# Substitutions in an antibody Fv against diphthamide biosynthesis protein 3

The target is diphthamide biosynthesis protein 3 from *Caenorhabditis elegans*.

Target sequence: MSVFHDEVEIEDFEFDEEKDVYHYPCPCGDRFEIPREMLEMGEDVAQCPSCSLLIRVIYDPEDFVKLETISTSKPIAEPV

Starting Fv, with its heavy chain (HC) and light chain (LC) each numbered sequentially: VH: QVQLVQSGAEVKKPGASVKVSCKGSGYTFADYAMHWVRQAPGQRLEWIGEILVLFGIAKYNQKFKGRVTLTVDISASTAYMELSSLRSEDTAVYYCARGQPEIEYGGTLYIWGQGTLVTVSS VL: DVVMTQSPLSLPVTPGEPASISCRSSQSVVSWYGDNYLNWYLQKPGQSPQLLIYGASNRFSGVPDRFSGSGSGTDFTLKISRVEAEDVGVYYCMQHFLGSITFGQGTKVEIK

Here is the predicted structure of the unmutated complex.
Amino acid sequence: MSVFHDEVEIEDFEFDEEKDVYHYPCPCGDRFEIPREMLEMGEDVAQCPSCSLLIRVIYDPEDFVKLETISTSKPIAEPV
Amino acid sequence: QVQLVQSGAEVKKPGASVKVSCKGSGYTFADYAMHWVRQAPGQRLEWIGEILVLFGIAKYNQKFKGRVTLTVDISASTAYMELSSLRSEDTAVYYCARGQPEIEYGGTLYIWGQGTLVTVSS
Amino acid sequence: DVVMTQSPLSLPVTPGEPASISCRSSQSVVSWYGDNYLNWYLQKPGQSPQLLIYGASNRFSGVPDRFSGSGSGTDFTLKISRVEAEDVGVYYCMQHFLGSITFGQGTKVEIK
């Protein structure tokens, strides 16, 4: 069962351009992670690799759609 | 100087409970997770659990099946591990160990307490 | 549960010779960011464990450069280029990925 520690707007994450990953501080001292590629695939869960806490990432899927989308899960998952 | 100082050795009978304390000094206590690890004689190190001190969020090794409780007293810079329903197999040295700051990945158990011997015997 | 398996479990060495310890995890311990959540510890006789290597390959402050770590994912190695008498003890690998910590069985390094 997934229990979310928080829900966080993507604009509040820090982006690491070198690694192409969004980060947000975790209570354990590590960071929640979600690669940009995962947002482009429609994922909205960032996970802390140390303690496994989860946060829900709030974002507009349209801001992350690739021109050549694999599997098209984003358009199907968000009909509205 | 960063130190973790644990309470003294304990001798307990089967079925009793034990509560081991771990006082941190030389750092901001709430900034770090506190872990507990034990080592039975001649055995490997075994993780018991961790508590995210600032938030009071604890996680436990499933092996202990609700027999362990981790708590903290931030004002006293002290963490506690309580293990209930003791068995002879719980005879071990119990360590507290500090987690790591955000800038050092890996939940690194860098600073360890001196250990507390808990002996469970009839 | 992530199982950590070390080999060998006993490693008698002659001073000045190299030593190598293997650690294998039953599941990957690498994050999406590419960090390996794998540490190596030395427990000298009668002492608490001390950190040697974090993140699979990073020497902790004050650890001699004869110690090195390598590997990624599920297969990791600790090497001691020239074993010294003070290196005697039990070496543990440890994973701390995704909210759990498990240690290997330990490798007892001793002078033969």
């Amino acid at each position: 069962m997934s229990v979310f520690h928080d829900e966080v707007e993507i604009e509040d994450f820090e982006f690491d351009e070198e690694k192409d990953v969004y980060h947000y501080p975790c209570p354990c001292g590590d960071r929640f992670e979600i690669p940009r590629e995962m947002l482009e695939m429609g994922e909205d869960v960032a996970q802390c690799p140390s303690c496994s806490l989860l946060i829900r990432v709030i974002y507009d899927p349209e801001d992350f759609v690739k021109l050549e989308t694999i599997s098209t899960s984003k358009p199907i998952a968000e009909p509205v | 100087q960063v130190q973790l100082v644990q309470s003294g050795a304990e001798v307990k009978k089967p079925g009793a409970s034990v509560k081991v304390s771990c006082k941190g000094s030389g750092y901001t206590f709430a900034d770090y997770a506190m872990h507990w690890v034990r080592q039975a004689p001649g055995q490997r190190l075994e993780w018991i659990g961790e508590i995210l001190v600032l938030f009071g969020i604890a996680k436990y090794n499933q092996k202990f099946k609700g027999r362990v409780t981790l708590t903290v007293d931030i004002s006293a810079s002290t963490a506690y591990m309580e293990l209930s329903s003791l068995r002879s197999e719980d005879t071990a040295v119990y360590y507290c160990a500090r987690g790591q700051p955000e800038i050092e990945y890996g939940g690194t158990l860098y600073i360890w307490g001196q250990g507390t011997l808990v002996t469970v015997s009839s | 549960d992530v199982v950590m398996t070390q080999s060998p479990l006993s490693l008698p060495v002659t001073p000045g010779e190299p030593a190598s310890i293997s650690c294998r995890s039953s599941q990957s311990v690498v994050s999406w960011y590419g960090d390996n959540y794998l540490n190596w510890y030395l427990q000298k006789p009668g002492q608490s464990p001390q950190l040697l290597i974090y993140g699979a390959s990073n020497r902790f402050s004050g650890v001699p450069d004869r110690f090195s770590g390598s590997g990624s994912g599920t297969d990791f190695t600790l090497k001691i280029s020239r074993v010294e008498a003070e290196d005697v003890g039990v070496y543990y690998c440890m994973q701390h990925f995704l909210g759990s910590i498990t240690f290997g069985q330990g490798t007892k390094v001793e002078i033969k």

All structures and binding outcomes described here are computed predictions rather than measurements.

## Alanine in place of HC Gly106

The predicted interaction between the target and the HC Ala106 variant is essentially unaffected. Glycine only grazes target Ser50, whereas alanine rests against target Gly29 and Asp30. The pose shifts, giving HC Glu104 a salt bridge to target Lys19 but costing LC Tyr37 its hydrogen bond to target Asp30. These changes may cancel. The starting design remains the template, the best design so far.

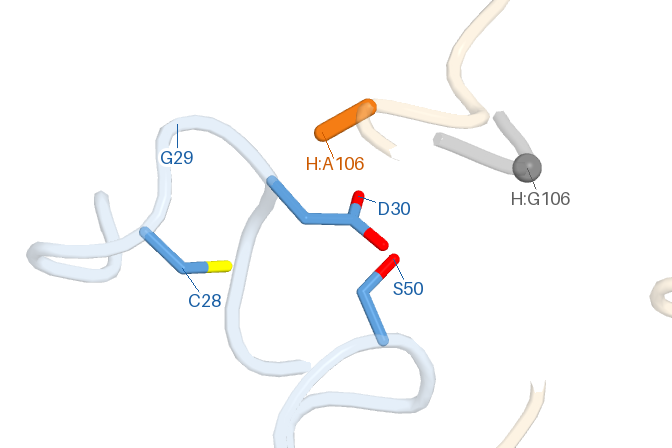
Alanine (orange) in place of HC Gly106 (gray, old binder overlaid on the new pose), with target Gly29, Asp30 and Ser50 in blue. Only one of the repeated predictions is pictured each time, with dashes for its possible hydrogen bonds; some don't hold up in repeat predictions, and the text doesn't count them.

## Arginine in place of HC Glu104

The binder is modified with arginine at HC 104, and its predicted affinity rises. Glutamate has no stable contact, while arginine lies near the like charge of target Arg31, so the contacts do not explain the gain. Possibly a positive side chain better suits a target that is acidic overall. This variant becomes the template.

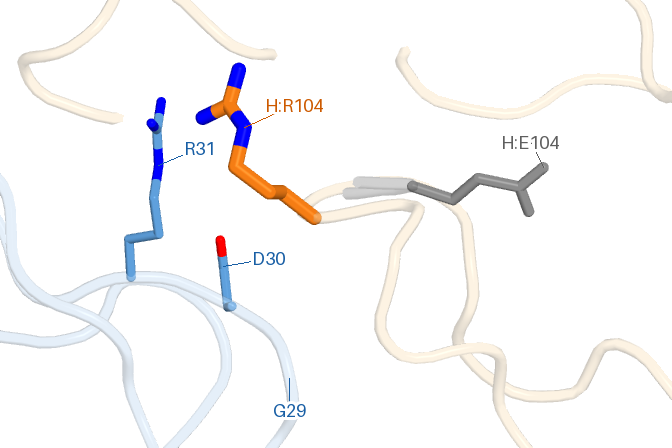
Arginine in place of HC Glu104, with target Gly29, Asp30 and Arg31.

## Leucine in place of HC Phe55, glutamate in place of LC Tyr37

Following substitution to HC Leu55 and LC Glu37, the binder is predicted to bind far more weakly. In the template, HC Phe55 lies against target Pro27, and LC Tyr37 hydrogen-bonds to target Asp30 while touching Pro49 and Ser50. The variant cannot be placed reliably. Glutamate might repel Asp30, but either substitution could be responsible, and neither is kept.

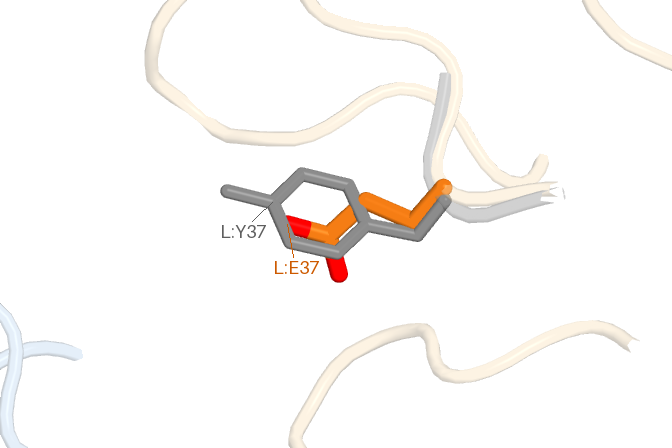
Glutamate in place of LC Tyr37, old binder overlaid on the new pose, with no target residue near enough to draw.

## Arginine in place of LC Ser31

With arginine at LC 31, predicted binding falls. Serine hydrogen-bonds to target Glu33 and sits against Pro49. Arginine forms a salt bridge with Glu33 but gives up Pro49, and neighboring LC Trp32 loses its backbone hydrogen bond to Glu33. The longer side chain probably disturbs the loop's fit. The template is unchanged.

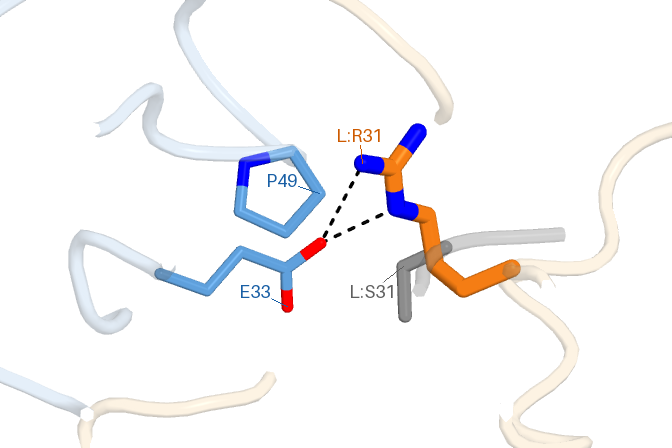
Arginine in place of LC Ser31, with target Glu33 and Pro49.

## Leucine in place of HC Ala33, serine in place of LC Tyr33

Modelled binding with HC Leu33 and LC Ser33 is greatly improved. Neither residue at HC 33 makes a lasting target contact. LC Tyr33 spreads across target Asp16, Lys19, His23 and Glu33, whereas serine engages only Glu33, through backbone and side-chain hydrogen bonds. A small polar residue may seat the loop better, although an indirect contribution from leucine cannot be excluded. Both substitutions enter the template.

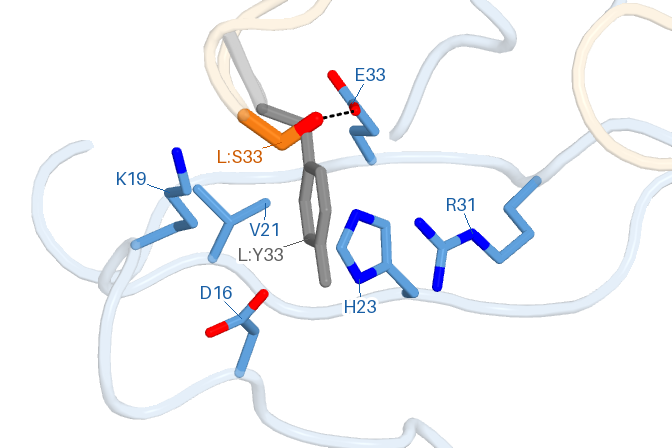
Serine in place of LC Tyr33, with target Asp16, Lys19, His23 and Glu33.

## Serine in place of HC Ile103, tyrosine in place of LC Ser33

If you introduce HC Ser103 and restore LC Tyr33, predicted binding goes down sharply. HC Ile103 has no stable contact, and serine merely brushes target Gly29 and Arg31. Tyrosine regains target Asp16 and Lys19 but lacks the side-chain hydrogen bond to Glu33. The pose shifts, and LC Trp32 also loses its hold on Glu33. This is consistent with a preference for serine at LC 33, without isolating it. The template stands.

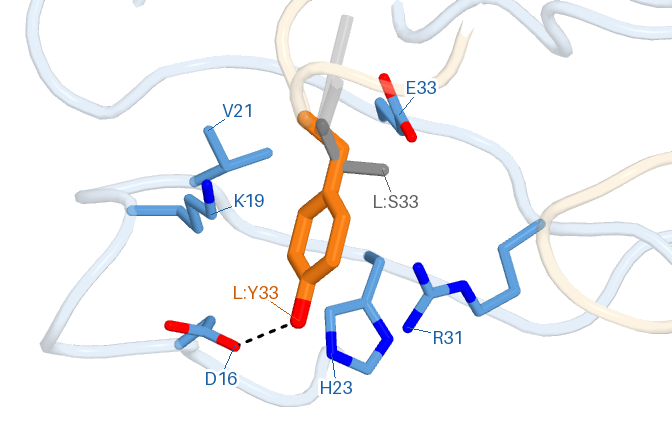
Tyrosine in place of LC Ser33, with target Asp16, Lys19 and Glu33.

## Isoleucine in place of HC Tyr105, tyrosine in place of LC Trp32

The computed interaction between the target and the variant bearing HC Ile105 and LC Tyr32 benefits. Both residues at HC 105 only skim target Asp30 and Ser50. LC Tyr32 loses tryptophan's contact with target Ile34 but keeps Glu33, Pro35 and Met38, suggesting that a smaller ring suffices. HC Arg104 also settles against target Asp30. The gain cannot be assigned to either substitution, and both join the template.

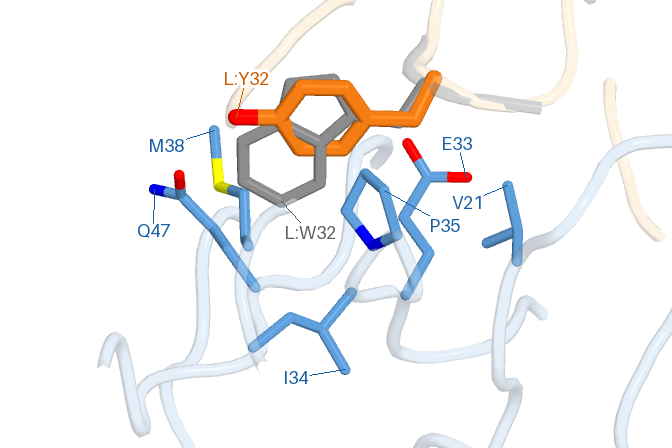
Tyrosine in place of LC Trp32, with target Glu33, Ile34, Pro35 and Met38.

## Tyrosines in place of LC Ser33 and LC Phe97

The binder receives tyrosine at both LC 33 and LC 97, and its predicted affinity falls steeply. In the template, LC Ser33 hydrogen-bonds to target Lys19, His23 and Glu33, while LC Phe97 rests on target Pro49. No reliable pose emerges for comparison. Tyrosine at LC 33 again accompanies a large loss, though the added hydroxyl at LC 97 may also matter. Neither is retained.

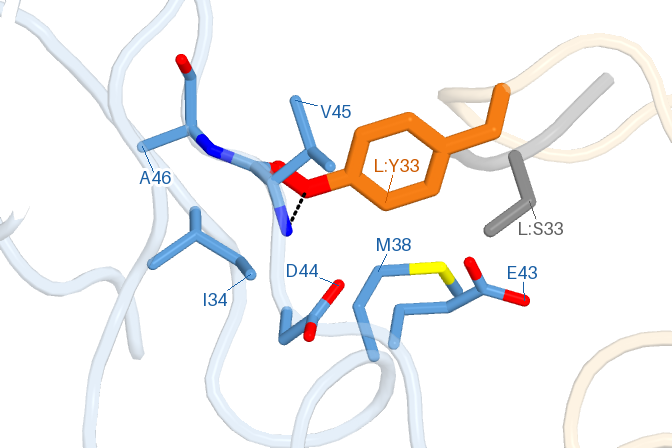
Tyrosine in place of LC Ser33, old binder overlaid on the new pose, with target Ile34, Met38 and Glu43 to Ala46.

## Threonine in place of HC Ile105, valine in place of LC His96

Following substitution to HC Thr105 and LC Val96, the binder is expected to bind about as strongly as before. Threonine loses isoleucine's faint contact with target Asp30 and Ser50, and valine, like histidine, just reaches target Pro49 and Ser50. Both positions appear peripheral, and the template is unchanged.

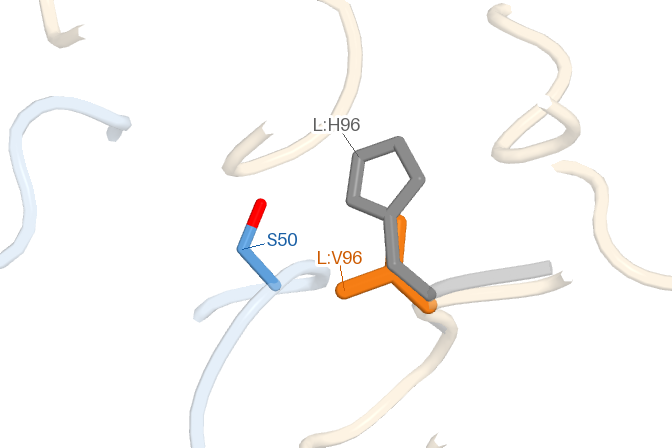
Valine in place of LC His96, with target Ser50.

## Tyrosine in place of HC Phe55, glycine in place of LC Leu98

With HC Tyr55 and LC Gly98 in place, predicted binding stays roughly level. HC Phe55 has no persistent contact in this template, whereas tyrosine meets target His5 and Pro27. Glycine sheds leucine's packing against target Gln47 and Pro49 but keeps the backbone hydrogen bond to Pro49, while LC Gly99 loses its bond to target Ser50. Gains may offset losses, or both may be small. Neither substitution is carried forward.

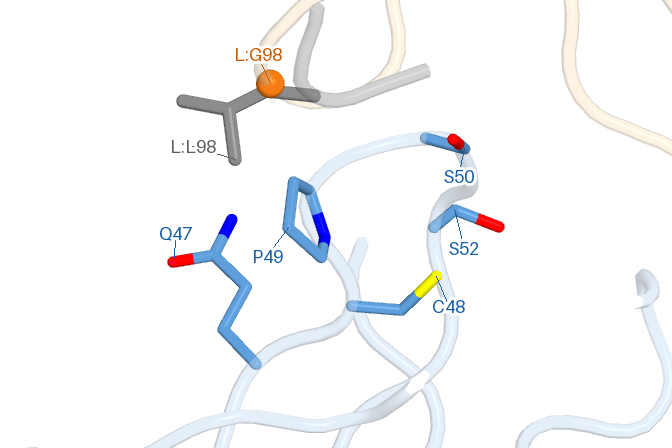
Glycine in place of LC Leu98, with target Gln47, Pro49 and Ser50.

## Leucine in place of HC Ile105

Modelled binding with leucine at HC 105 is preserved. Isoleucine's marginal contacts with target Asp30 and Ser50 disappear. Elsewhere, LC Ser33 loses backbone hydrogen bonds while the HC gains packing against target Pro27, Cys28 and Gly29, perhaps in compensation. The template keeps isoleucine.

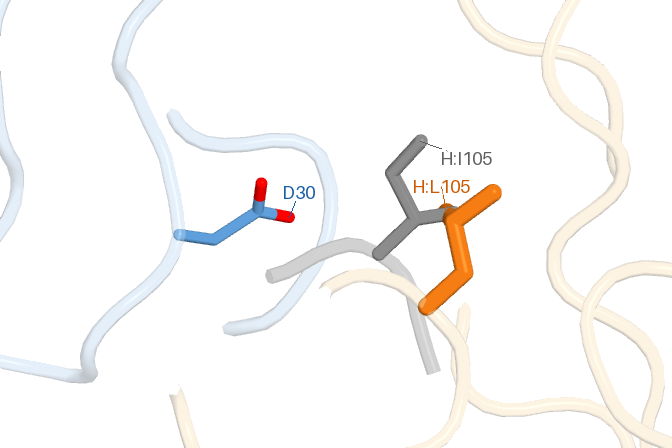
Leucine in place of HC Ile105, with target Asp30.

## Threonine in place of LC Tyr32

If you put threonine at LC 32, predicted binding goes far down. Threonine adds a hydrogen bond to target Glu33 and still touches Pro35, but loses tyrosine's packing against Glu33 and Met38. Adjacent LC Ser33 loses its hydrogen bond to target His23 and its backbone bond to Glu33. This lone substitution suggests that the ring both covers a nonpolar patch and steadies the loop. Tyrosine stays.

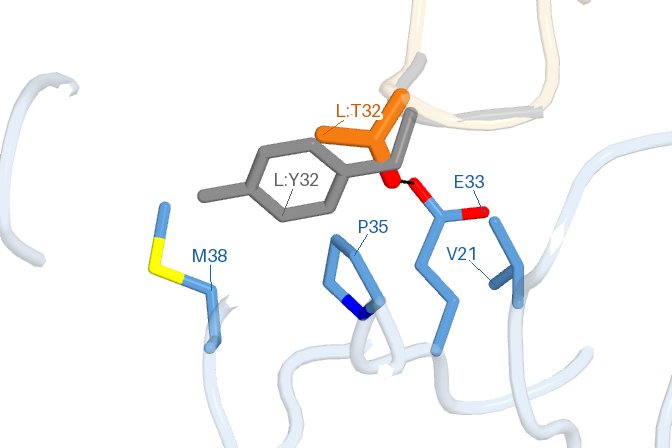
Threonine in place of LC Tyr32, with target Glu33, Pro35 and Met38.

## Glutamine in place of LC Leu98

The predicted interaction between the target and the LC Gln98 variant is largely unaffected. Leucine's packing against target Gln47 and Pro49 is lost, but the backbone hydrogen bond to Pro49 survives, as it does with glycine. The main chain seems to matter more here than the side chain. The template stands.

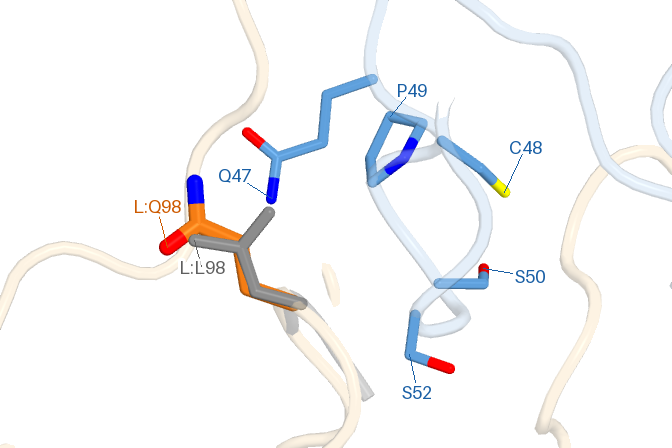
Glutamine in place of LC Leu98, with target Gln47, Pro49 and Ser52.

## Proline in place of HC Arg104, leucine in place of LC Phe97

The binder is modified with HC Pro104 and LC Leu97, and its computed affinity falls. Proline lacks arginine's contacts with target Asp30 and Arg31. Leucine still touches target Pro49, as phenylalanine does, but neighboring LC Leu98 no longer packs there. Lost charge, a stiffer loop or poorer packing could each contribute. Neither substitution is kept.

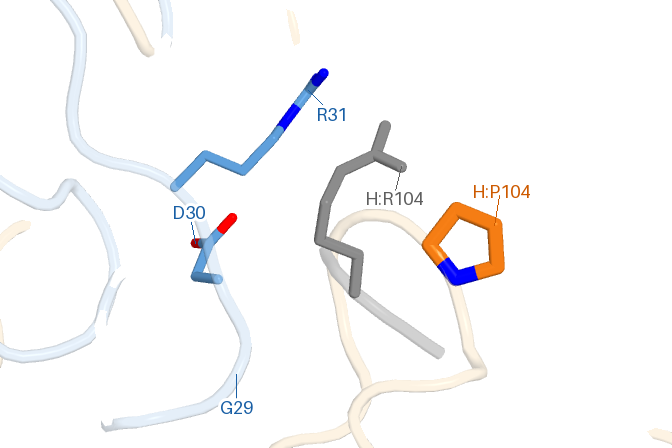
Proline in place of HC Arg104, with target Gly29, Asp30 and Arg31.

## Threonine in place of LC Tyr32, valine in place of LC Phe97

Following substitution to LC Thr32 and LC Val97, the binder is predicted to bind far more weakly. The rings that meet target Pro35, Met38 and Pro49 are gone, and the new pose is too uncertain to interpret. Threonine alone already produces a large loss, so valine's share is unknown. The template is retained.

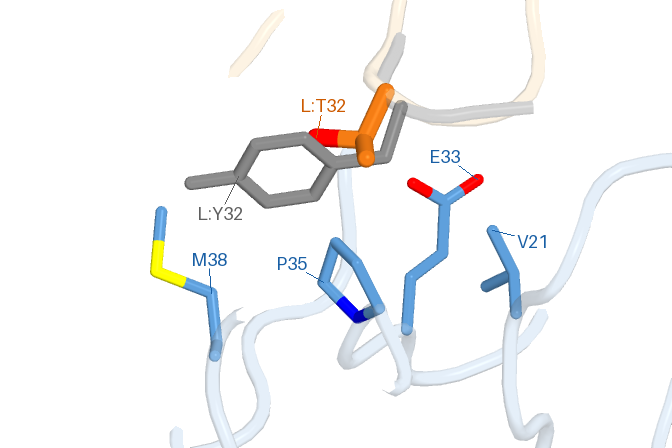
Threonine in place of LC Tyr32, with target Val21, Glu33, Pro35 and Met38.

## The resulting design

The best design overall carries HC Leu33, Arg104 and Ile105 with LC Tyr32 and Ser33, and its predicted binding is far better than that of the starting Fv.

Final sequence: VH: QVQLVQSGAEVKKPGASVKVSCKGSGYTFADYLMHWVRQAPGQRLEWIGEILVLFGIAKYNQKFKGRVTLTVDISASTAYMELSSLRSEDTAVYYCARGQPEIRIGGTLYIWGQGTLVTVSS VL: DVVMTQSPLSLPVTPGEPASISCRSSQSVVSYSGDNYLNWYLQKPGQSPQLLIYGASNRFSGVPDRFSGSGSGTDFTLKISRVEAEDVGVYYCMQHFLGSITFGQGTKVEIK

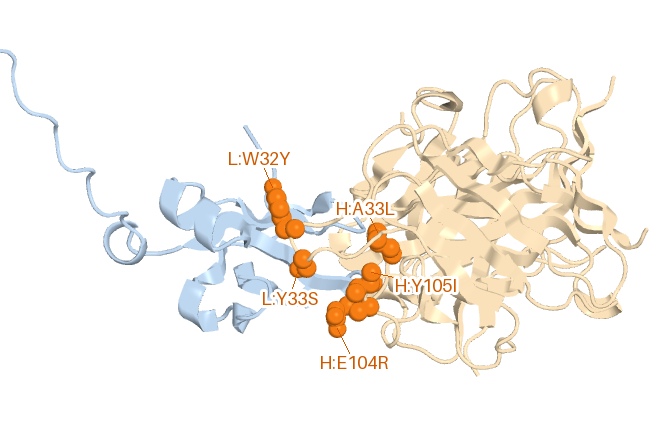
The final complex, with the target pale blue, the binder pale orange and side chains that differ from the start as orange spheres.

The predictions favor an interface carried mainly by the first and third LC binding loops. They favor an aromatic ring at LC 32 against target Pro35 and Met38, flanked by small polar residues: serine at LC 31 beside target Pro49 and, on evidence from paired substitutions, serine at LC 33 bonding to target His23 and Glu33. LC Tyr37 and Phe97 cover the region of target Asp30, Pro49 and Ser50 and seem worth keeping, though neither is varied alone. LC 98 and Gly99 supply backbone hydrogen bonds to target Pro49 and Ser50. At HC 104, beside target Asp30, arginine is preferred to glutamate.

LC 98 and HC 105 tolerate several side chains. The predictions argue against arginine at LC 31 and threonine at LC 32 and, less directly, against tyrosine at LC 33 and glutamate at LC 37. A new salt bridge or hydrogen bond to target Glu33 does not appear to repay the loss of packing and backbone bonds around it.